An antibody Fv against a winged helix-turn-helix regulator

A surface that mixes hydrocarbon, charge and exposed backbone poses a problem of compensation: a binder must cover the nonpolar patches while replacing the water it strips from polar groups. The target here, a winged helix-turn-helix transcriptional regulator from Bacillota, offered such a surface across its helices, a short loop and neighboring strands. All structures and outcomes below were computed, so every effect on binding is a prediction rather than a measurement.

Target sequence: MGDLEKKLITDEFNENERKILAYLYSNGRITVKKASEIIEMSDATARKLLRALVDKEVLCWHGNSKRDPRQYYTLISE

Starting Fv: VH: QVQLKESGPGILQPSQTLSLTCSFSGFSLSPILLLISWIRQPSGKGLEWLAHIIFEVGKDYNPSLKSRLKISKDTSNNQVFLKITSVDTADTATYYCVQNYFDYWGQGTSVTVSS VL: DIVLTQSPGSLAVSLGQRATISCRASESLSNPVYSYLHWYQQKPGQPPKLLIYRASNRASGIPDRFSGSGSRTDFTLTINPVEADDVATYYCQQRWDEVRTFGAGTKLEIK

Modelled complex:
């Protein structure tokens, strides 16, 4: 708990990344559509942001394929 | 000391708009972590989540009630508001506001919709 | 919406014995690390109080006799030993999905 809170209040993440992480503090999963709504940007932009967070080992992707309409992302932390 | 307190009209008539206020104090959180929820409980029945707002992030609504609900905030005064339009007797309940980061609950405010 | 089915609806347990309450979810609430299932206690005339968060972590101030277990769709709250102060209704809640849902509740009584 404390590590996520510290990440959310530091400059380690940009504003949109922090919004995604704050959402995932309170919710078990996030979809591309919800991320798009939260950051107020396109689905394509939201997807790119989520993939960047996966590459940073902050999020974990879940789905059957790249085009799975039910794919979602979760926190990876311990 | 952490405190949340709900206030509302007590009694309404059908078709009116229910306006609720949650006033909170005693904690300091980054706005993007500050999550306030509204949950209601009809007498003798279970709990129903209505909506929540994460300050500076976003809002979510119970989809069964979404067209009638509006959640909003006043950051300067540490308040969150919930409006429920077109009330009927099914909206009679105790209404709670909840700060979810530390999981603190207000004492609830009773709302009766009488015909 | 994710449906949470609690069982039993009510339970009578002797002082000092174990009470076990089940919550079953209509879909998985777990990633490989966490389960987003929470337990609450509510006494008459009071708001609910958080007992267990993320399936198995006791909230601050909650005694060791309360424990939670389970993952994916099947979760259990255990009270052992049961004390008189535990007479209450217990609810599970999921925070997996943005649309929060609760179980219907389980009333615990002392027999």
């Amino acid at each position: 708990m404390g590590d996520l809170e510290k990440k959310l209040i530091t400059d380690e993440f940009n504003e949109n990344e922090r919004k995604i992480l704050a959402y995932l503090y309170s919710n078990g999963r996030i979809t591309v559509k919800k991320a798009s709504e939260i950051i107020e940007m396109s689905d394509a932009t939201a997807r790119k942001l989520l993939r960047a967070l996966v590459d940073k080992e902050v999020l974990c992707w879940h789905g059957n394929s790249k085009r799975d309409p039910r794919q979602y992302y979760t926190l990876i932390s311990e | 000391q952490v405190q949340l307190k709900e206030s509302g009209p007590g009694i309404l008539q059908p078709s009116q708009t229910l306006s609720l206020t949650c006033s909170f104090s005693g904690f300091s959180l980054s706005p993007i972590l500050l999550l306030i929820s509204w949950i209601r409980q009809p007498s003798g029945k279970g709990l129903e989540w209505l909506a929540h707002i994460i300050f500076e992030v976003g809002k979510d609504y119970n989809p069964s009630l979404k067209s009638r609900l509006k959640i909003s905030k006043d950051t300067s005064n540490n308040q969150v508001f919930l409006k429920i339009t077109s009330v009927d007797t099914a909206d009679t309940a105790t209404y709670y506001c909840v700060q979810n980061y530390f999981d603190y609950w207000g004492q609830g405010t009773s709302v009766t919709v009488s015909s | 919406d994710i449906v949470l089915t609690q069982s039993p609806g009510s339970l009578a347990v002797s002082l000092g014995q174990r009470a076990t309450i089940s919550c079953r979810a209509s879909e998985s609430l777990s990633n490989p690390v966490y389960s987003y299932l929470h337990w609450y206690q509510q006494k008459p005339g009071q708001p609910p109080k958080l007992l267990i968060y993320r399936a198995s972590n006791r909230a601050s101030g909650i005694p060791d006799r309360f424990s939670g277990s389970g993952s994916r769709t099947d979760f259990t709250l255990t009270i052992n030993p049961v004390e008189a102060d535990d007479v209450a209704t217990y609810y599970c809640q999921q925070r997996w999905d943005e649309v929060r849902t609760f179980g219907a509740g389980t009333k615990l009584e002392i027999k």

Numbering runs sequentially along each chain, not by an antibody convention. In the starting model, the heavy chain lay against the target's helices, and the light chain met the loop from Asn27 to Arg29 and the strands bearing Tyr72 and Thr74. Each trial mutated the incumbent, the best design so far, and was compared with it.

Light-chain R95L, in CDR-L3, left predicted binding essentially unchanged. Arg95 had made a backbone-to-backbone hydrogen bond with target Gly28, and leucine kept it, as a bond that uses no side-chain atoms would allow. The mutation was not retained.

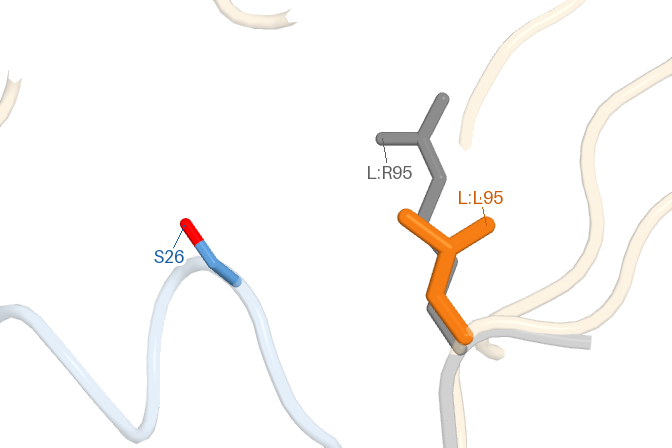
Light-chain R95L near target Ser26, with the old side chain gray, the new one orange and target residues blue. Only one of the repeated predictions is pictured each time, with dashes for its possible hydrogen bonds; the discussion ignores those that don't recur across predictions.

At the same position, light-chain R95N gave a predicted gain and became the incumbent. Asn95 preserved the Gly28 bond and added one to the backbone of target Ser26, although light-chain Glu27 lost its salt bridge with target Arg29. Since leucine had brought no benefit, the likely cause was the short amide's ability to pair with exposed backbone, rather than the removal of arginine.

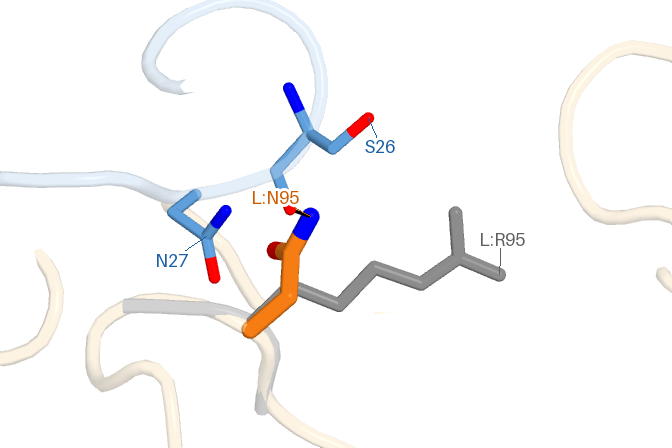
Light-chain R95N beside target Ser26 and Asn27.

A predicted loss followed heavy-chain V57Y, in CDR-H2. Valine had rested against target Ile38. Tyrosine kept that contact, extended to Lys19 and Tyr23, and hydrogen-bonded to the Tyr23 backbone. These additions did not explain the loss, though accommodating the ring may have carried a cost.

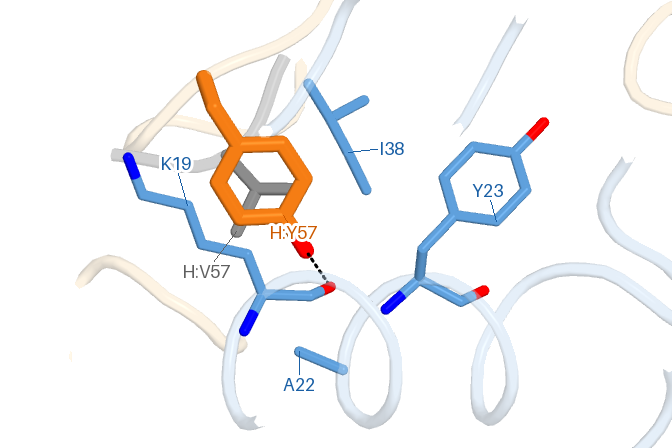
Heavy-chain V57Y among target Lys19, Ala22, Tyr23 and Ile38.

Light-chain R100H, in CDR-L3, made no appreciable predicted difference. Arg100 had hydrogen-bonded to target Asn27 and the Ser26 backbone, whereas histidine reached only Asn27. Elsewhere, heavy-chain Asp60 gained a hydrogen bond to target Tyr23, which may have helped compensate.

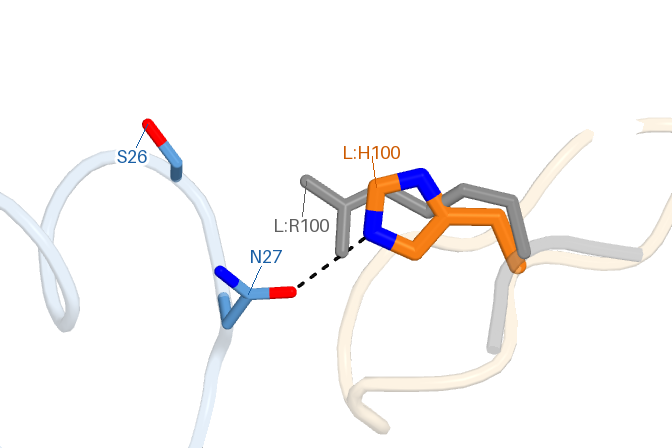
Light-chain R100H facing target Ser26 and Asn27.

Light-chain R100K was likewise neutral in the prediction. Lysine also held Asn27 and released Ser26, so the second bond appeared dispensable. The incumbent kept its arginine.

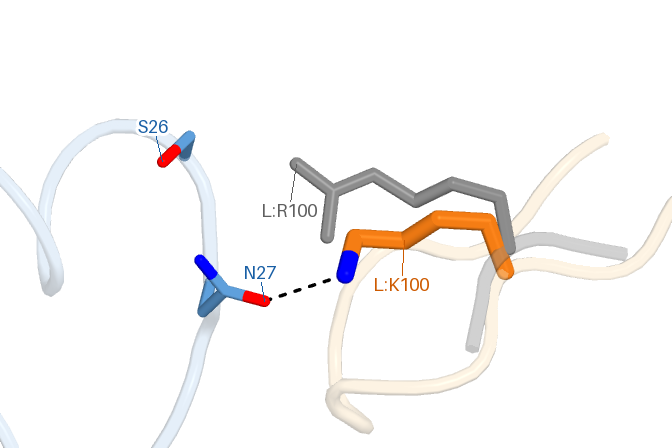
Light-chain R100K with target Ser26 and Asn27.

Heavy-chain I32L and L33N, made together in CDR-H1, produced a predicted loss. Ile32 had lain against target Arg18, Lys19 and Ala22, and Leu33 against Glu5, Leu8, Ala22 and Tyr25. Afterward Leu32 shifted onto Glu5, Leu8 and Tyr25, while Asn33 found no lasting partner. Poorer coverage of this partly nonpolar helical face was a plausible cause, but neither mutation was tested alone.

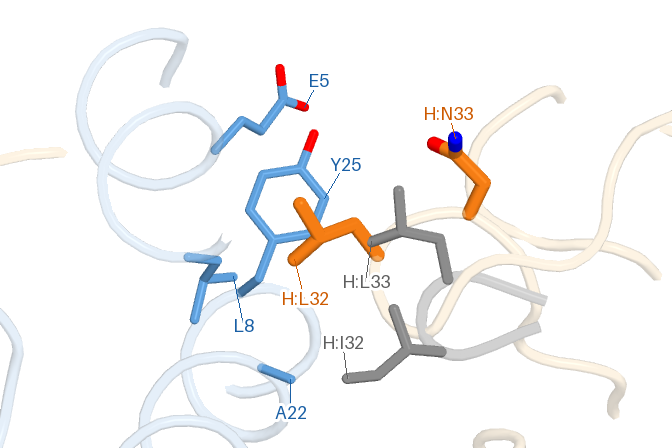
Heavy-chain I32L and L33N near target Glu5, Leu8, Ala22 and Tyr25, with the old binder laid onto the new pose.

Heavy-chain Y101N, in CDR-H3, brought a predicted gain and was carried forward. Tyr101 had hydrogen-bonded to target Glu5 and packed against Tyr25, whereas asparagine only grazed Tyr25 and Ser26. The contacts offered no explanation; perhaps the smaller residue let the surrounding loops settle more comfortably.

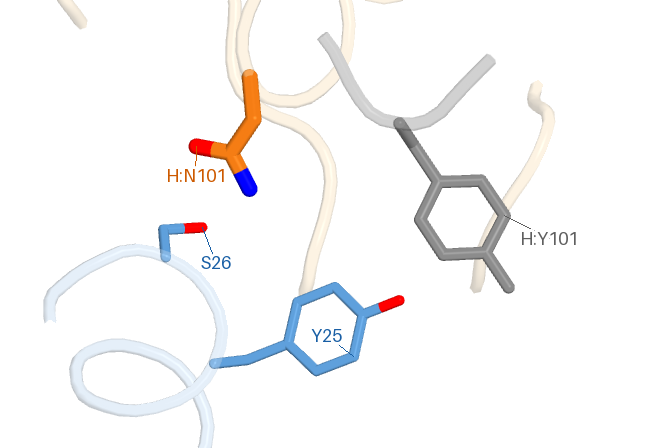
Heavy-chain Y101N by target Tyr25 and Ser26, with the old binder superposed on the new pose.

With heavy-chain L35Y, in CDR-H1, the result was a predicted loss. Leucine had scarcely reached target Ser26, and tyrosine packed against it. The closer contact did not account for the result, although a large ring may have crowded this part of the interface.

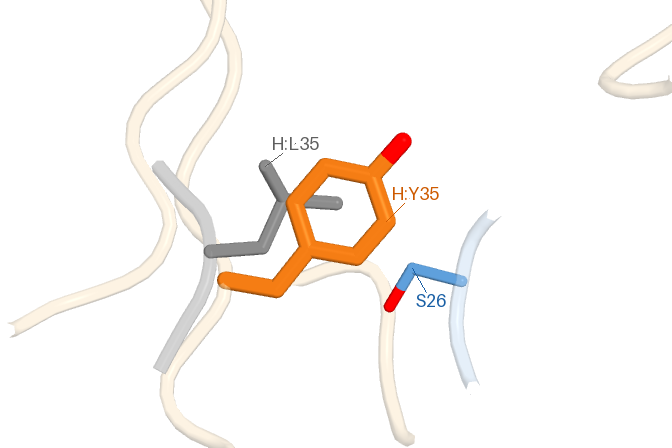
Heavy-chain L35Y next to target Ser26.

Combining heavy-chain N101T with light-chain E98L caused a large predicted loss. Thr101 packed against target Tyr25, which asparagine had only brushed. In CDR-L3, Glu98 had hydrogen-bonded to target Tyr23 and lain against Lys34, but leucine made only glancing contact with these and Asn27. Replacing a carboxylate with hydrocarbon beside a hydroxyl and an amine was a plausible penalty, though the trial could not apportion the loss between the mutations.

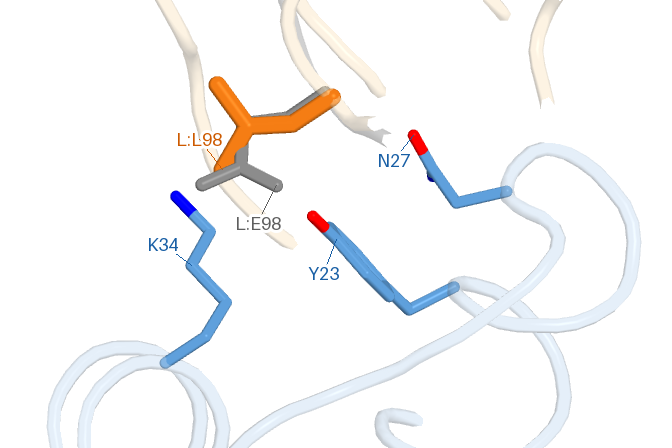
Light-chain E98L among target Tyr23, Asn27 and Lys34.

Light-chain R100S led to a large predicted loss. Serine lost both of arginine's hydrogen bonds and made no stable target contact, and nearby light-chain Glu98 lost its bond to target Tyr23. Histidine and lysine had both retained Asn27, which suggested that this position needed a polar side chain long enough to reach it.

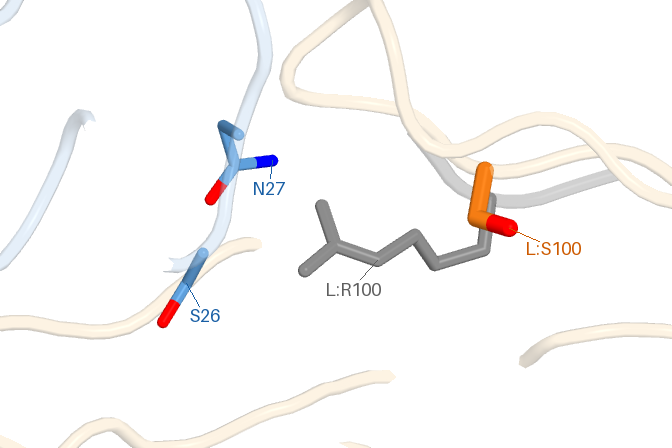
Light-chain R100S opposite target Ser26 and Asn27.

Light-chain N31H and R100Y together left the prediction about level, and neither was kept. In CDR-L1, His31 only skimmed target Thr74, against which asparagine had packed. Tyr100 reproduced arginine's bonds to Asn27 and the Ser26 backbone and also packed against Asn27. This was consistent with reach and hydrogen bonding mattering more than charge at position 100, though opposing effects of the two mutations could have canceled.

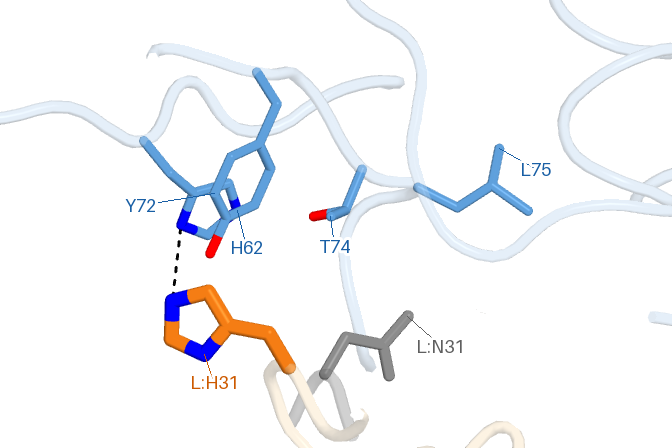
Light-chain N31H near target His62, Tyr72, Thr74 and Leu75.

The pairing of heavy-chain I54V with light-chain Y34W gave a predicted loss. In CDR-H2, the shorter valine gave up isoleucine's packing against target Tyr23. In CDR-L1, tryptophan packed against and hydrogen-bonded to target Glu78, which tyrosine had hardly touched. A new contact with a potentially mobile terminal residue may have been a poor exchange for one on a helix, but the two effects were not separated.

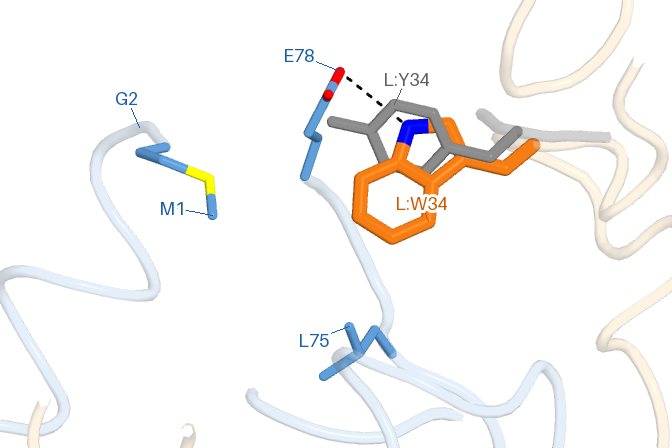
Light-chain Y34W with target Met1, Gly2, Leu75 and Glu78.

A large predicted loss came with light-chain W96K, in CDR-L3. Tryptophan had packed against target Gly28, Arg29 and Tyr72 while its backbone hydrogen-bonded to those of Gly28 and Arg29. Lysine kept the backbone bonds but packed only against Arg29, bringing like charges close together. Both lost packing and repulsion probably contributed.

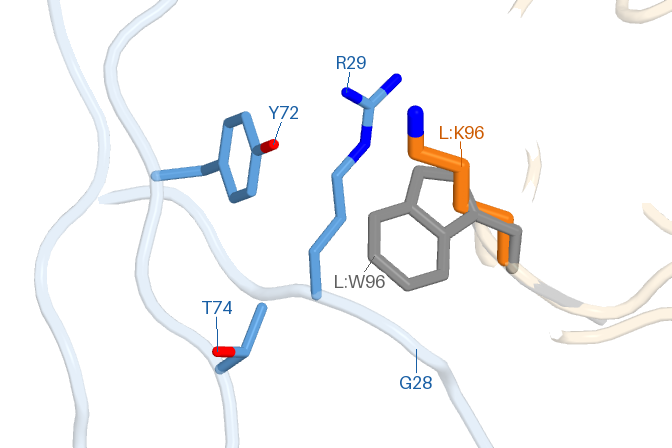
Light-chain W96K among target Gly28, Arg29, Tyr72 and Thr74.

Light-chain Y36F, in CDR-L1, had little predicted effect and was not adopted. Phenylalanine lay against target Gly28 just as tyrosine had. Glycine leaves its backbone open to a flat ring, and the hydroxyl seemed to add little.

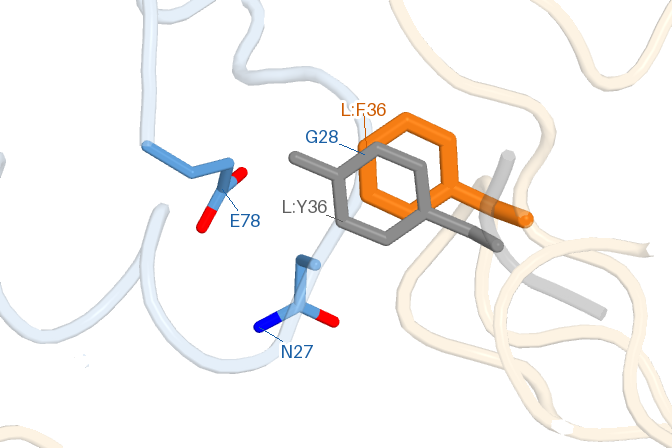
Light-chain Y36F near target Asn27, Gly28 and Glu78.

Light-chain P32G and R54L jointly yielded a predicted gain and formed the new incumbent. Neither proline nor glycine at position 32, in CDR-L1, held a steady target contact. Arg54, in CDR-L2, had grazed target Met1, and leucine made no lasting contact. Direct contacts therefore left the gain unexplained; a change in loop flexibility or local charge was possible, but neither mutation could be credited alone.

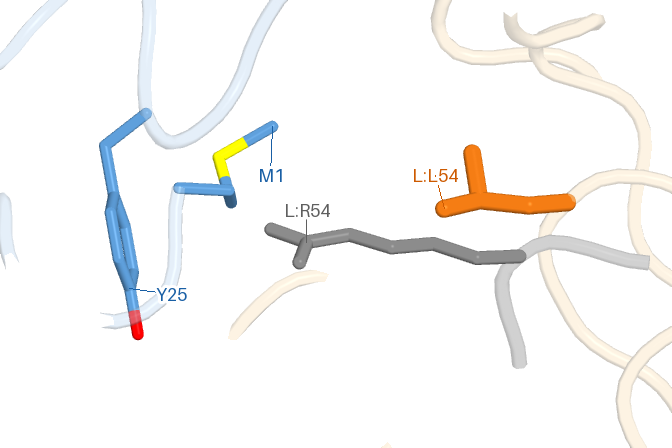
Light-chain R54L in the vicinity of target Met1 and Tyr25.

Light-chain W96Q incurred a large predicted loss. Glutamine retained the backbone bonds and the packing against target Gly28 and Arg29 but lost Tyr72, while light-chain Asp97 lost its salt bridge with Arg29. Because this neutral replacement also fared badly, repulsion was unlikely to be the whole explanation for lysine. Both lacked the broad indole that had spanned the loop and Tyr72.

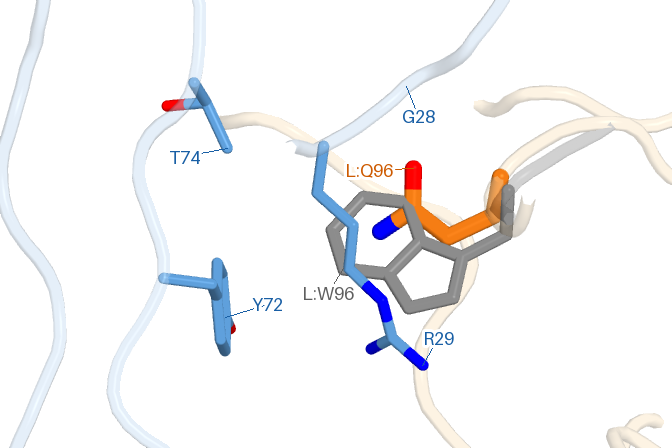
Light-chain W96Q beside target Gly28, Arg29, Tyr72 and Thr74.

The best design overall carried heavy-chain Y101N and light-chain P32G, R54L and R95N. It showed a large predicted gain over the start, and its interface was modelled with confidence.

Final Fv: VH: QVQLKESGPGILQPSQTLSLTCSFSGFSLSPILLLISWIRQPSGKGLEWLAHIIFEVGKDYNPSLKSRLKISKDTSNNQVFLKITSVDTADTATYYCVQNNFDYWGQGTSVTVSS VL: DIVLTQSPGSLAVSLGQRATISCRASESLSNGVYSYLHWYQQKPGQPPKLLIYLASNRASGIPDRFSGSGSRTDFTLTINPVEADDVATYYCQQNWDEVRTFGAGTKLEIK

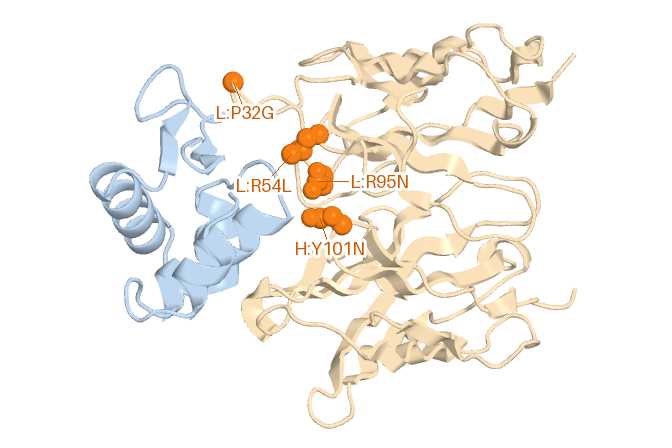
The final complex, with the target pale blue, the binder pale orange and side chains that differ from the start as orange spheres.

For this target, the predictions favored a light-chain CDR-L3 fitted closely to the stretch from Ser26 to Arg29. That meant asparagine at position 95 to pair with the target's backbone, tryptophan at 96 to reach Tyr72, and a long hydrogen-bonding side chain at 100 to engage Asn27. Light-chain Asp97 and Glu98 and heavy-chain Asp60 supplied acidic partners near target Arg29, Tyr23 and Lys34, though none was tested alone. Either tyrosine or phenylalanine served at light-chain position 36.

Against the helices, the predictions favored keeping aliphatic side chains at heavy-chain positions 32, 33, 54 and 57, with the evidence for the first three coming from paired mutations, and preferred asparagine to tyrosine at 101. They argued against tyrosine at heavy-chain 35 or 57, even where it added contacts, and most strongly against giving up the indole at light-chain 96 or shortening light-chain 100 until it no longer reached the target.